# Nanobody substitutions against a bacterial YgjP-like metallopeptidase domain

The nanobody (VHH) covered a patch of this bacterial YgjP-like metallopeptidase domain-containing protein where a helix runs into a loop and a short strand, with another helix at one edge. The surface mixed charged side chains with nonpolar and aromatic ones.

Target sequence: MSKWKDKYEFKKEVVKYADKLDVTFKRISVRPMSRKWASCSTDGNLNFNDELIEMDKKLGRYVIVHELLHFHYPNHGKLWKSLMRAYLGDYEKLEKQLKSISCR

Starting nanobody: QVQLVESGGGLVQAGGSLRLSCGASGTDLSNFNVGWYRQASGKQRELVASIAIGGYTFYADSVKGRFTISRDNAKNTVYLQMNSLKPEDTAVYYCKAFTSRGGIRYTYWGQGTQVTVSS

Backbone model:
Amino acid sequence: MSKWKDKYEFKKEVVKYADKLDVTFKRISVRPMSRKWASCSTDGNLNFNDELIEMDKKLGRYVIVHELLHFHYPNHGKLWKSLMRAYLGDYEKLEKQLKSISCR
Amino acid sequence: QVQLVESGGGLVQAGGSLRLSCGASGTDLSNFNVGWYRQASGKQRELVASIAIGGYTFYADSVKGRFTISRDNAKNTVYLQMNSLKPEDTAVYYCKAFTSRGGIRYTYWGQGTQVTVSS
Repeated sequence: MSKWKDKYEFKKEVVKYADKLDVTFKRISVRPMSRKWASCSTDGNLNFNDELIEMDKKLGRYVIVHELLHFHYPNHGKLWKSLMRAYLGDYEKLEKQLKSISCR
Repeated sequence: QVQLVESGGGLVQAGGSLRLSCGASGTDLSNFNVGWYRQASGKQRELVASIAIGGYTFYADSVKGRFTISRDNAKNTVYLQMNSLKPEDTAVYYCKAFTSRGGIRYTYWGQGTQVTVSS
């Protein structure tokens, strides 16, 4: 429905969810990426594919929450799924939508 | 022991300004993300502003352009400058600091400071 205004707005959303999820990070980058929507280095550098800026905000939020939750929950277990649902609702629909969009 | 102490609250007329301080003892806030939350009577506590270790900030839409969060590592203190205050800003304001070391989360909350904005 709604789209990101710019990379700045996207990064502010990352900070919001990081606070809510008690996730510490070193740096946020929104940049071109191949075959990935996001990544996190062991040093806490968060990278997000800049193609997300052109998409519905719900898809970007899915990617943000997904990456941040892995700081505490390294796999897609019951607790991870429960938190994904609490923050995003029907996140499986969003996951399916993202898989249908090829990133380069 | 880690302790967060909020100060700077009080009674102020609409349009006025206050500066809240969150001072820490027992730890170095430079290694923490810090957020200001507020809770109005009968409402859920909400995130108002946040500042990450790297200096990244977030502001709730209701306070954008009026509130500024800042960090002074030399004083081990985080501030919330609140300008153009409205009666709707009346709440108890809480400081939250959190970090992660070795996979363990450390989260601390202050006791809160009351802000009352009269019309």

All structures and outcomes here were computed, with the effect of each substitution inferred from a modelled interface rather than measured. Residues are numbered sequentially along each chain, not by an antibody scheme. Each mutant was made from, and compared with, the baseline, meaning the best design up to that point. Substitutions are always in the binder.

## Asn33Met

Asn33Met, in CDR1, ranked lower than the starting design. The asparagine had only grazed target Val23, Thr24 and Phe25, and the mutant could not be placed reliably on the target. Such faint contacts did little to explain the loss, and the starting design remained the baseline.

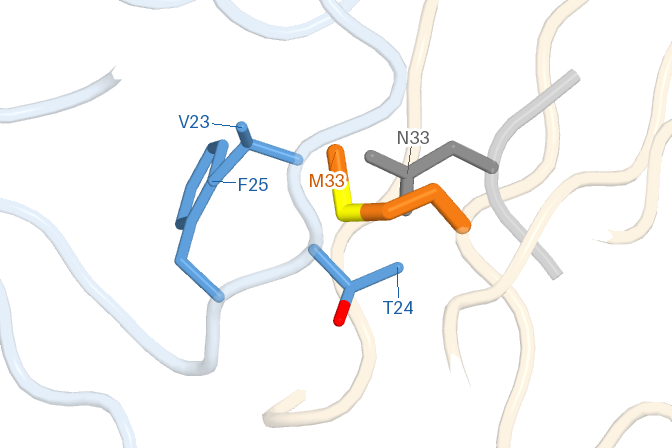
Asn33Met beside target Val23, Thr24 and Phe25, with the old side chain in gray, the new one in orange and target residues in blue. These views use one predicted model apiece and draw its polar contacts as dashes; a bond that most other predictions lack is treated as absent in the text.

## Asp28Thr, Ile53Val and Phe58Tyr

Together, Asp28Thr, Ile53Val and Phe58Tyr left predicted binding essentially unchanged. CDR1 position 28 had no lasting target contact in either form. In CDR2, the shorter Val53 gave up isoleucine's contact with target Thr24, while Tyr58 lay against target Val15 and Lys16 as phenylalanine had. Binder Ser50 also lost its hydrogen bond to target Asp19. None of the substitutions was kept.

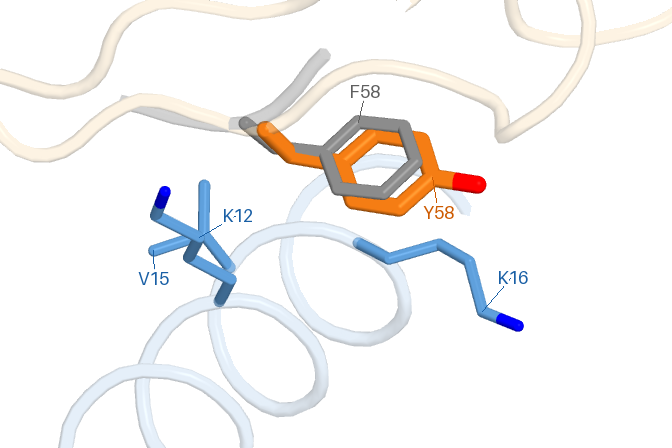
Phe58Tyr with target Lys12, Val15 and Lys16.

## Arg105Tyr

Arg105Tyr was predicted to impair binding severely. This CDR3 arginine had rested on target His72 and hydrogen-bonded to both His72 and Tyr73, whereas the mutant had no dependable binding mode. A stiff aromatic ring probably could not reproduce the reach and hydrogen bonding of the flexible arginine.

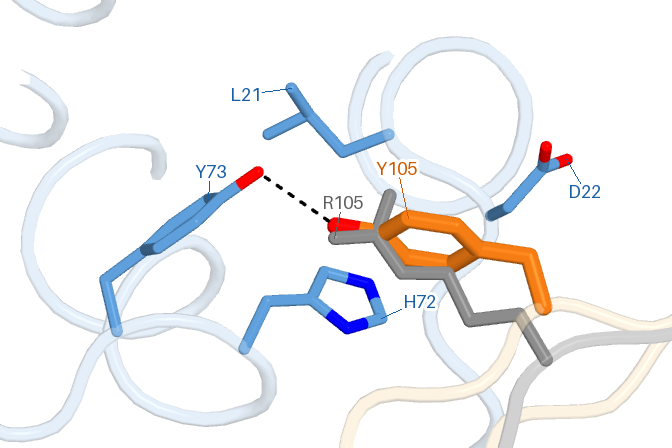
Arg105Tyr with target Leu21, Asp22, His72 and Tyr73.

## Tyr56Leu, Phe98Gln and Ser100His

With Tyr56Leu, Phe98Gln and Ser100His, the modelled interaction got much weaker. Tyr56 in CDR2 had touched target Val15, Phe25, Arg27 and Ile28 and hydrogen-bonded to the Ile28 backbone. In CDR3, Phe98 had covered target Asp19, Asp22 and Val23, and Ser100 had just brushed Thr24. The mutant's position was uncertain, and although it lacked both aromatic rings, the loss could not be assigned to any one substitution.

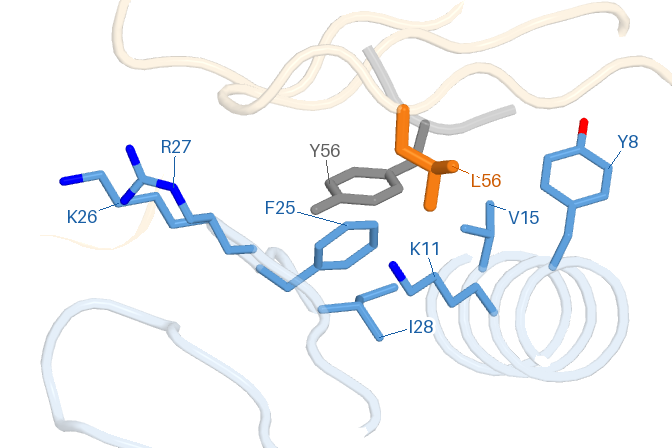
Tyr56Leu with target Val15, Phe25, Arg27 and Ile28 among the surrounding residues.

## Phe58Asn, Tyr59Arg and Arg105Tyr

Phe58Asn, Tyr59Arg and Arg105Tyr gave a large predicted loss. No reliable complex emerged once the ring against target Val15 and Lys16 and the arginine at target His72 were gone. Binder Tyr59 had made no persistent contact. Since Arg105Tyr had been very damaging alone, this mutant said little about the CDR2 substitutions.

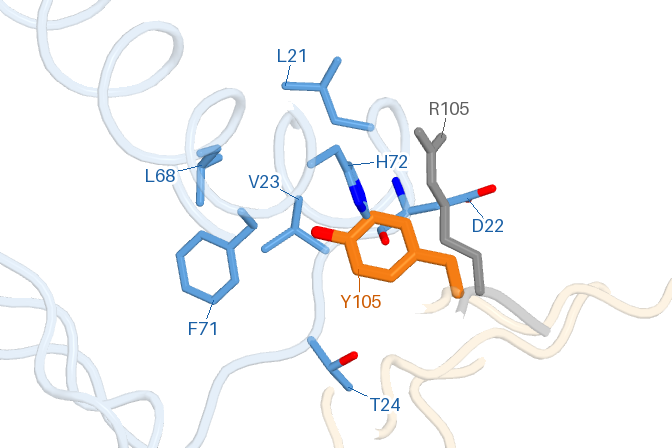
Arg105Tyr, laid onto the earlier design's pose, near target Asp22, Phe71 and His72.

## Tyr56Asp, Phe58Tyr and Phe98His

The combination of Tyr56Asp, Phe58Tyr and Phe98His ranked far higher. Asp56 surrendered the tyrosine's broad contacts and only skimmed target Arg27, though its charge complemented that residue. Tyr58 stayed on target Val15 but now met Lys11 instead of Lys16. His98 kept contact with target Asp22 and traded Asp19 and Val23 for Thr24, forming a hydrogen bond that a phenylalanine ring cannot make.

Elsewhere, binder Asn33 gained contact with target Thr24 and a hydrogen bond to the Phe25 backbone, and binder Ile53 reached target Lys26. Binder Leu47 left target Lys16, and binder Ser50 left target Asp19. The binder appeared to have settled differently on the loop and strand, but no single substitution could take the credit. All three entered the new baseline.

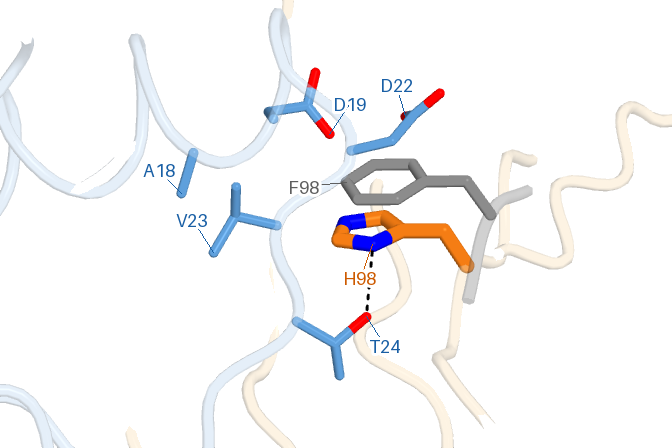
Phe98His with target Asp19, Asp22, Val23 and Thr24.

## Ile53Leu, Lys96Asp and Arg105Met

A steep predicted loss followed Ile53Leu, Lys96Asp and Arg105Met. Ile53 had lain against target Thr24 and Lys26, and Arg105 had bonded to target His72. Lys96, in CDR3, had formed salt bridges with target Asp19 and Asp22 and a hydrogen bond to the Asp19 backbone. The mutant could not be docked convincingly. Placing a negative charge beside those aspartates was a plausible cause, though it was not tested alone.

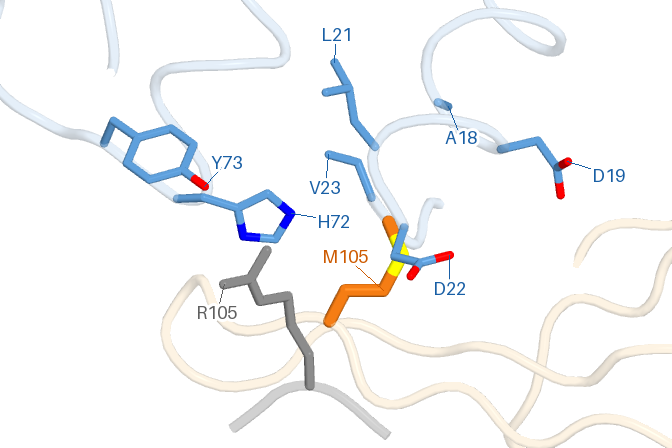
Arg105Met, laid onto the earlier design's pose, near target Asp22, His72 and Tyr73.

## Ile53Glu

By itself, Ile53Glu ranked far below the baseline. The isoleucine's contacts with target Thr24 and Lys26 gave way to an ill-defined complex. Glutamate might have been expected to pair with the lysine, but the result suggested that this spot suited a branched, nonpolar side chain better than a charged one.

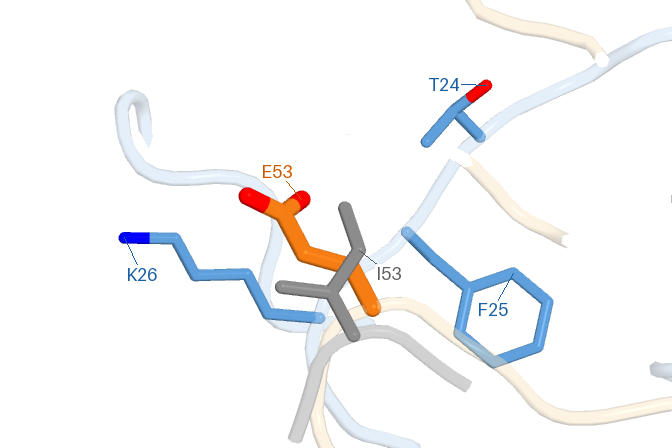
Ile53Glu with target Thr24, Phe25 and Lys26.

## Tyr58Leu, Lys96Asp and Thr107Ser

Tyr58Leu, Lys96Asp and Thr107Ser made the modelled interaction far weaker. They removed the ring against target Lys11 and Val15, reversed the charge facing target Asp19 and Asp22, and trimmed the CDR3 threonine that hydrogen-bonded to Asp22. The mutant found no trustworthy placement. Serine retains a hydroxyl, so the charge reversal seemed a likelier culprit, but the effects were not separated.

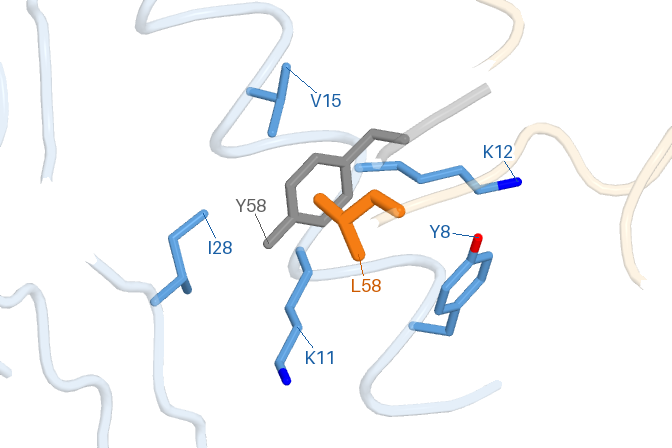
Tyr58Leu with target Tyr8, Lys11, Lys12, Val15 and Ile28.

## Ser50Trp, Tyr58Trp and Arg105Gln

Ser50Trp, Tyr58Trp and Arg105Gln were predicted to impair binding greatly. Ser50, in CDR2, had scarcely reached target Val15, while Tyr58 had sat against Val15 and Lys11. The mutant's orientation was unresolved. Two tryptophans may have crowded this part of the helix, or the shorter, neutral Gln105 may have failed to hold target His72.

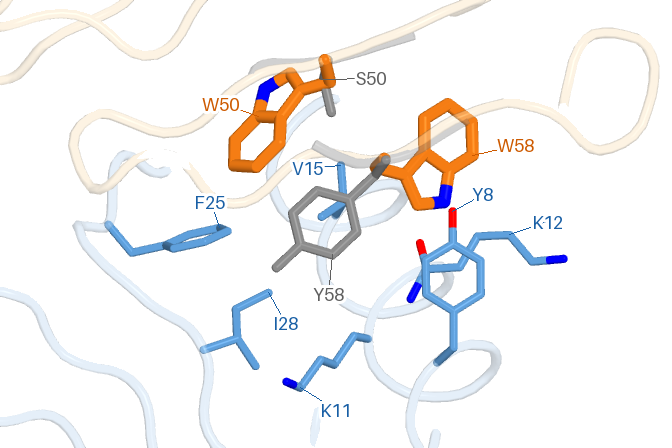
Tyr58Trp and Ser50Trp with target Lys11, Lys12, Val15 and Phe25.

## His98Asn, Thr99Ile and Arg101Ile

The CDR3 substitutions His98Asn, Thr99Ile and Arg101Ile ranked much lower. Asn98 made only glancing contact with target Asp22 and Thr24 and lacked histidine's hydrogen bond to Thr24. Binder Ile53 lost contact with that threonine too. Position 99 remained marginal to Thr24 and position 101 still had no stable contact. This pointed to the smaller side chain at 98, although the isoleucines could have altered the loop's shape.

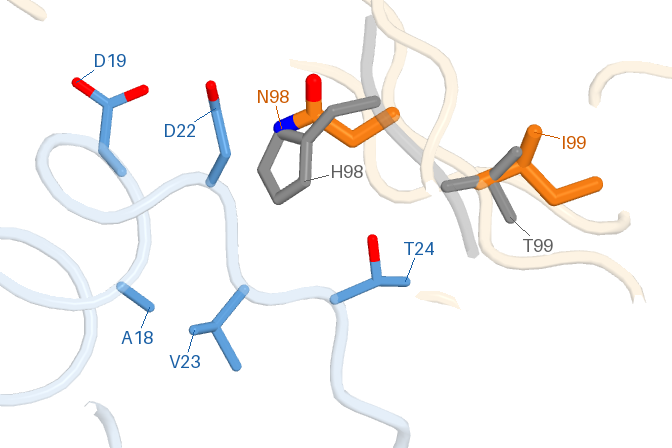
His98Asn and Thr99Ile with target Asp19, Asp22, Val23 and Thr24.

## Ile53Gly, Gly54Pro and Tyr58Ile

Predicted binding fell sharply with Ile53Gly, Gly54Pro and Tyr58Ile, all in CDR2. Glycine removed the side chain touching target Thr24 and Lys26, and isoleucine replaced the ring at target Lys11 and Val15. Gly54 had shared a backbone-to-backbone hydrogen bond with target Lys26, which proline, being rigid and lacking an amide hydrogen, could have disrupted. No credible complex was obtained to distinguish these effects.

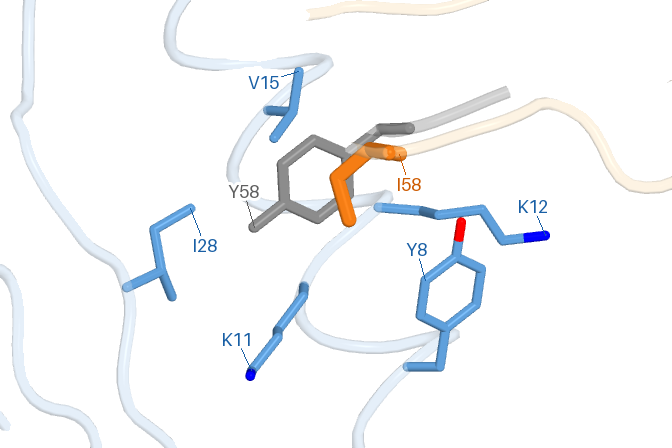
Tyr58Ile with target Tyr8, Lys11, Lys12, Val15 and Ile28.

## Asp56Arg, Tyr59Val and Lys96Leu

Asp56Arg, Tyr59Val and Lys96Leu brought a large predicted loss. The mutant, whose placement was uncertain, put a positive charge near target Arg27 and left target Asp19 and Asp22 without their lysine partner. Either change could have been costly. Tyr59 had hydrogen-bonded to target Tyr8 through a backbone interaction, so the role of its side chain was unclear.

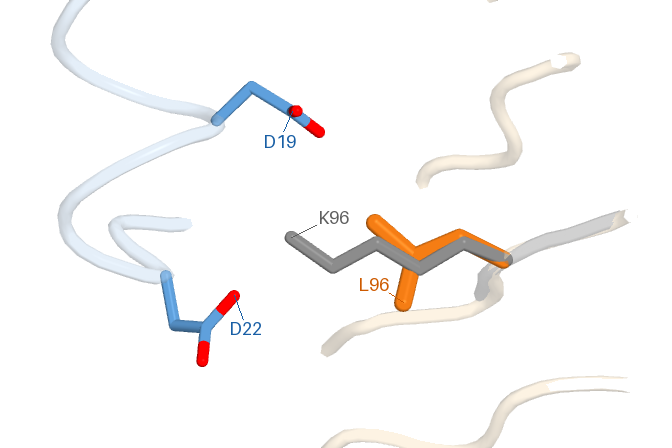
Lys96Leu, laid onto the earlier design's pose, with target Asp19 and Asp22.

## Ser50Tyr

Ser50Tyr was predicted to improve binding. Where serine had hardly reached target Val15, tyrosine fitted against Val15, Asp19 and Phe25, apparently filling space between the helix and the loop with its ring. Binder Tyr58 gained contact with target Lys12 and binder Tyr59 a backbone hydrogen bond to it, while binder Ile53 slipped off target Thr24. This mutant became the baseline.

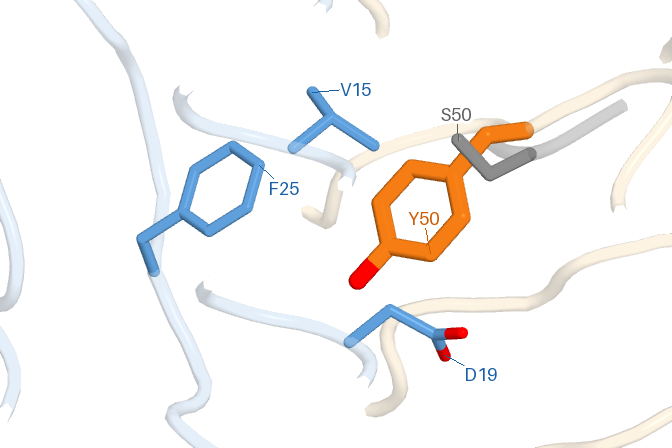
Ser50Tyr with target Val15, Asp19 and Phe25.

## Tyr50Ser, Ile53Val and Ser100Asn

With Tyr50Ser, Ile53Val and Ser100Asn, the modelled interaction got weaker. Ser50 again had only a faint contact with target Val15, and binder Tyr58 and Tyr59 let go of target Lys12. Val53 preserved the contact with target Lys26. Asn100 and His98 gained backbone hydrogen bonds to target Thr24, Tyr58 reached target Phe25, and Arg105 moved its hydrogen bond from target His72 to Tyr73. These additions apparently did not make up for the missing ring at 50, so the baseline stood.

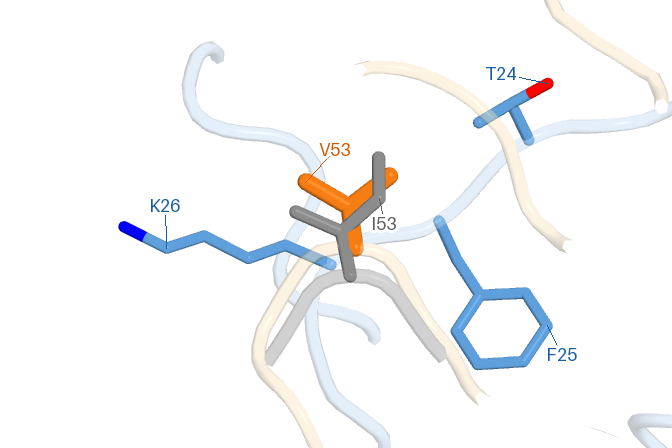
Ile53Val with target Thr24, Phe25 and Lys26.

## Tyr58Asn, Tyr59Gly and Arg105Asn

Tyr58Asn, Tyr59Gly and Arg105Asn ranked far lower. Tyr58 had spanned target Lys11, Lys12 and Val15, Tyr59 had made backbone hydrogen bonds to target Tyr8 and Lys12, and Arg105 had held target His72. The mutant had no well-defined position, perhaps because smaller residues loosened both ends of the interface at once.

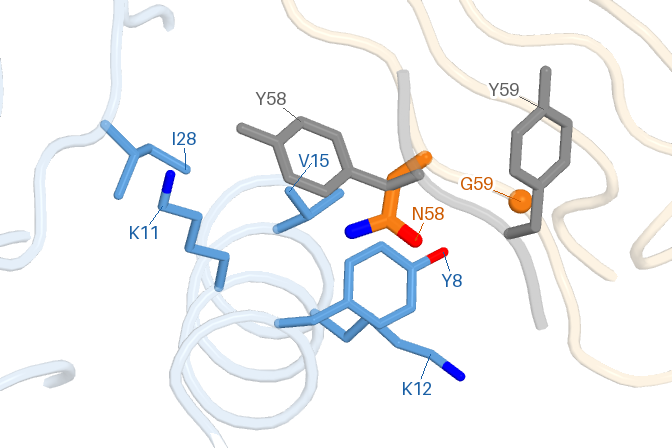
Tyr58Asn and Tyr59Gly with target Tyr8, Lys11, Lys12 and Val15.

## Asn33Met with Tyr50 present

On this baseline, Asn33Met produced a predicted loss. Methionine lay against target Thr24 and Phe25 but gave up asparagine's hydrogen bond to the Phe25 backbone. Binder Ile53 shifted from target Lys26 to Thr24, and binder His98 lost both its contact and its hydrogen bond with Thr24. As methionine had also ranked lower in the starting design, the longer nonpolar side chain probably fitted poorly beside this loop.

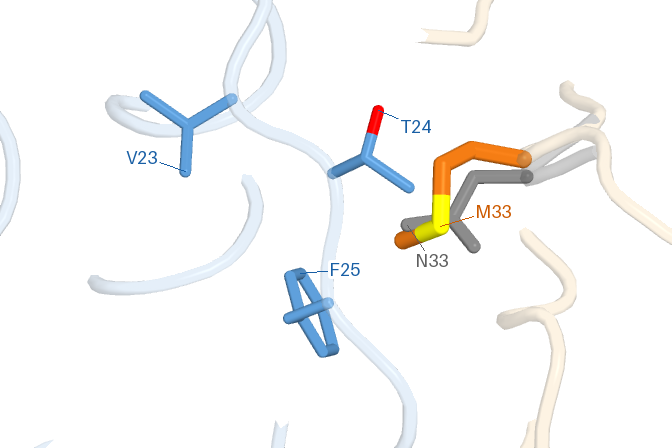
Asn33Met with target Val23, Thr24 and Phe25.

## The resulting design

The best design carried Ser50Tyr, Tyr56Asp, Phe58Tyr and Phe98His. It ranked far above the start, and its interface was predicted with confidence. In that model, binder Asp56 formed a salt bridge with target Arg27. The framework took part too, with Tyr37 hydrogen-bonded to target Asp19, Asp61 paired with target Lys12, and Lys64 against target Tyr8.

Final nanobody: QVQLVESGGGLVQAGGSLRLSCGASGTDLSNFNVGWYRQASGKQRELVAYIAIGGDTYYADSVKGRFTISRDNAKNTVYLQMNSLKPEDTAVYYCKAHTSRGGIRYTYWGQGTQVTVSS

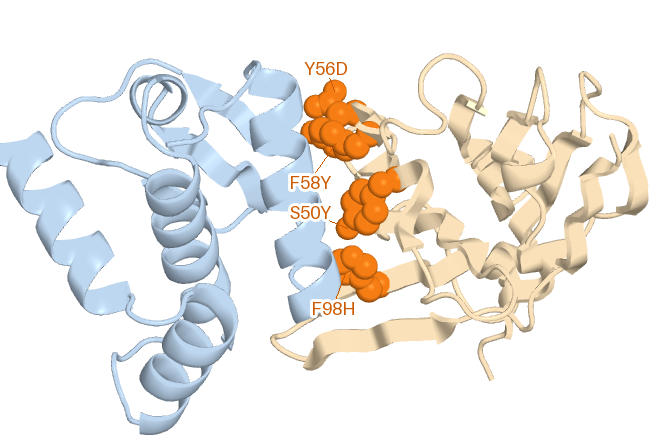
The final complex, with the target in pale blue, the binder in pale orange and side chains that differ from the start as orange spheres.

## What the target wanted from a binder

Along the target's helix, the predictions favored aromatic cover around Val15, from binder Tyr50 and Tyr58. Tyr50 had the clearest support, as the only gain traced to a single substitution. At target Asp19 and Asp22, they favored a positive Lys96, backed by hydrogen bonds from Tyr37 and Thr107. Along target Thr24 to Arg27, the preferred binder residues were a small polar Asn33, a hydrogen-bonding ring at His98, a branched nonpolar residue at 53, glycine at 54 and an acidic Asp56. At target His72, they favored the long reach of Arg105.

The substitutions most clearly disfavored, each tested alone, were methionine at 33, glutamate at 53 and tyrosine at 105. Every mutant that replaced Lys96 or Arg105, or put anything but phenylalanine or tyrosine at 58, also ranked far lower, although the evidence at 58 and 96 came entirely from combined substitutions.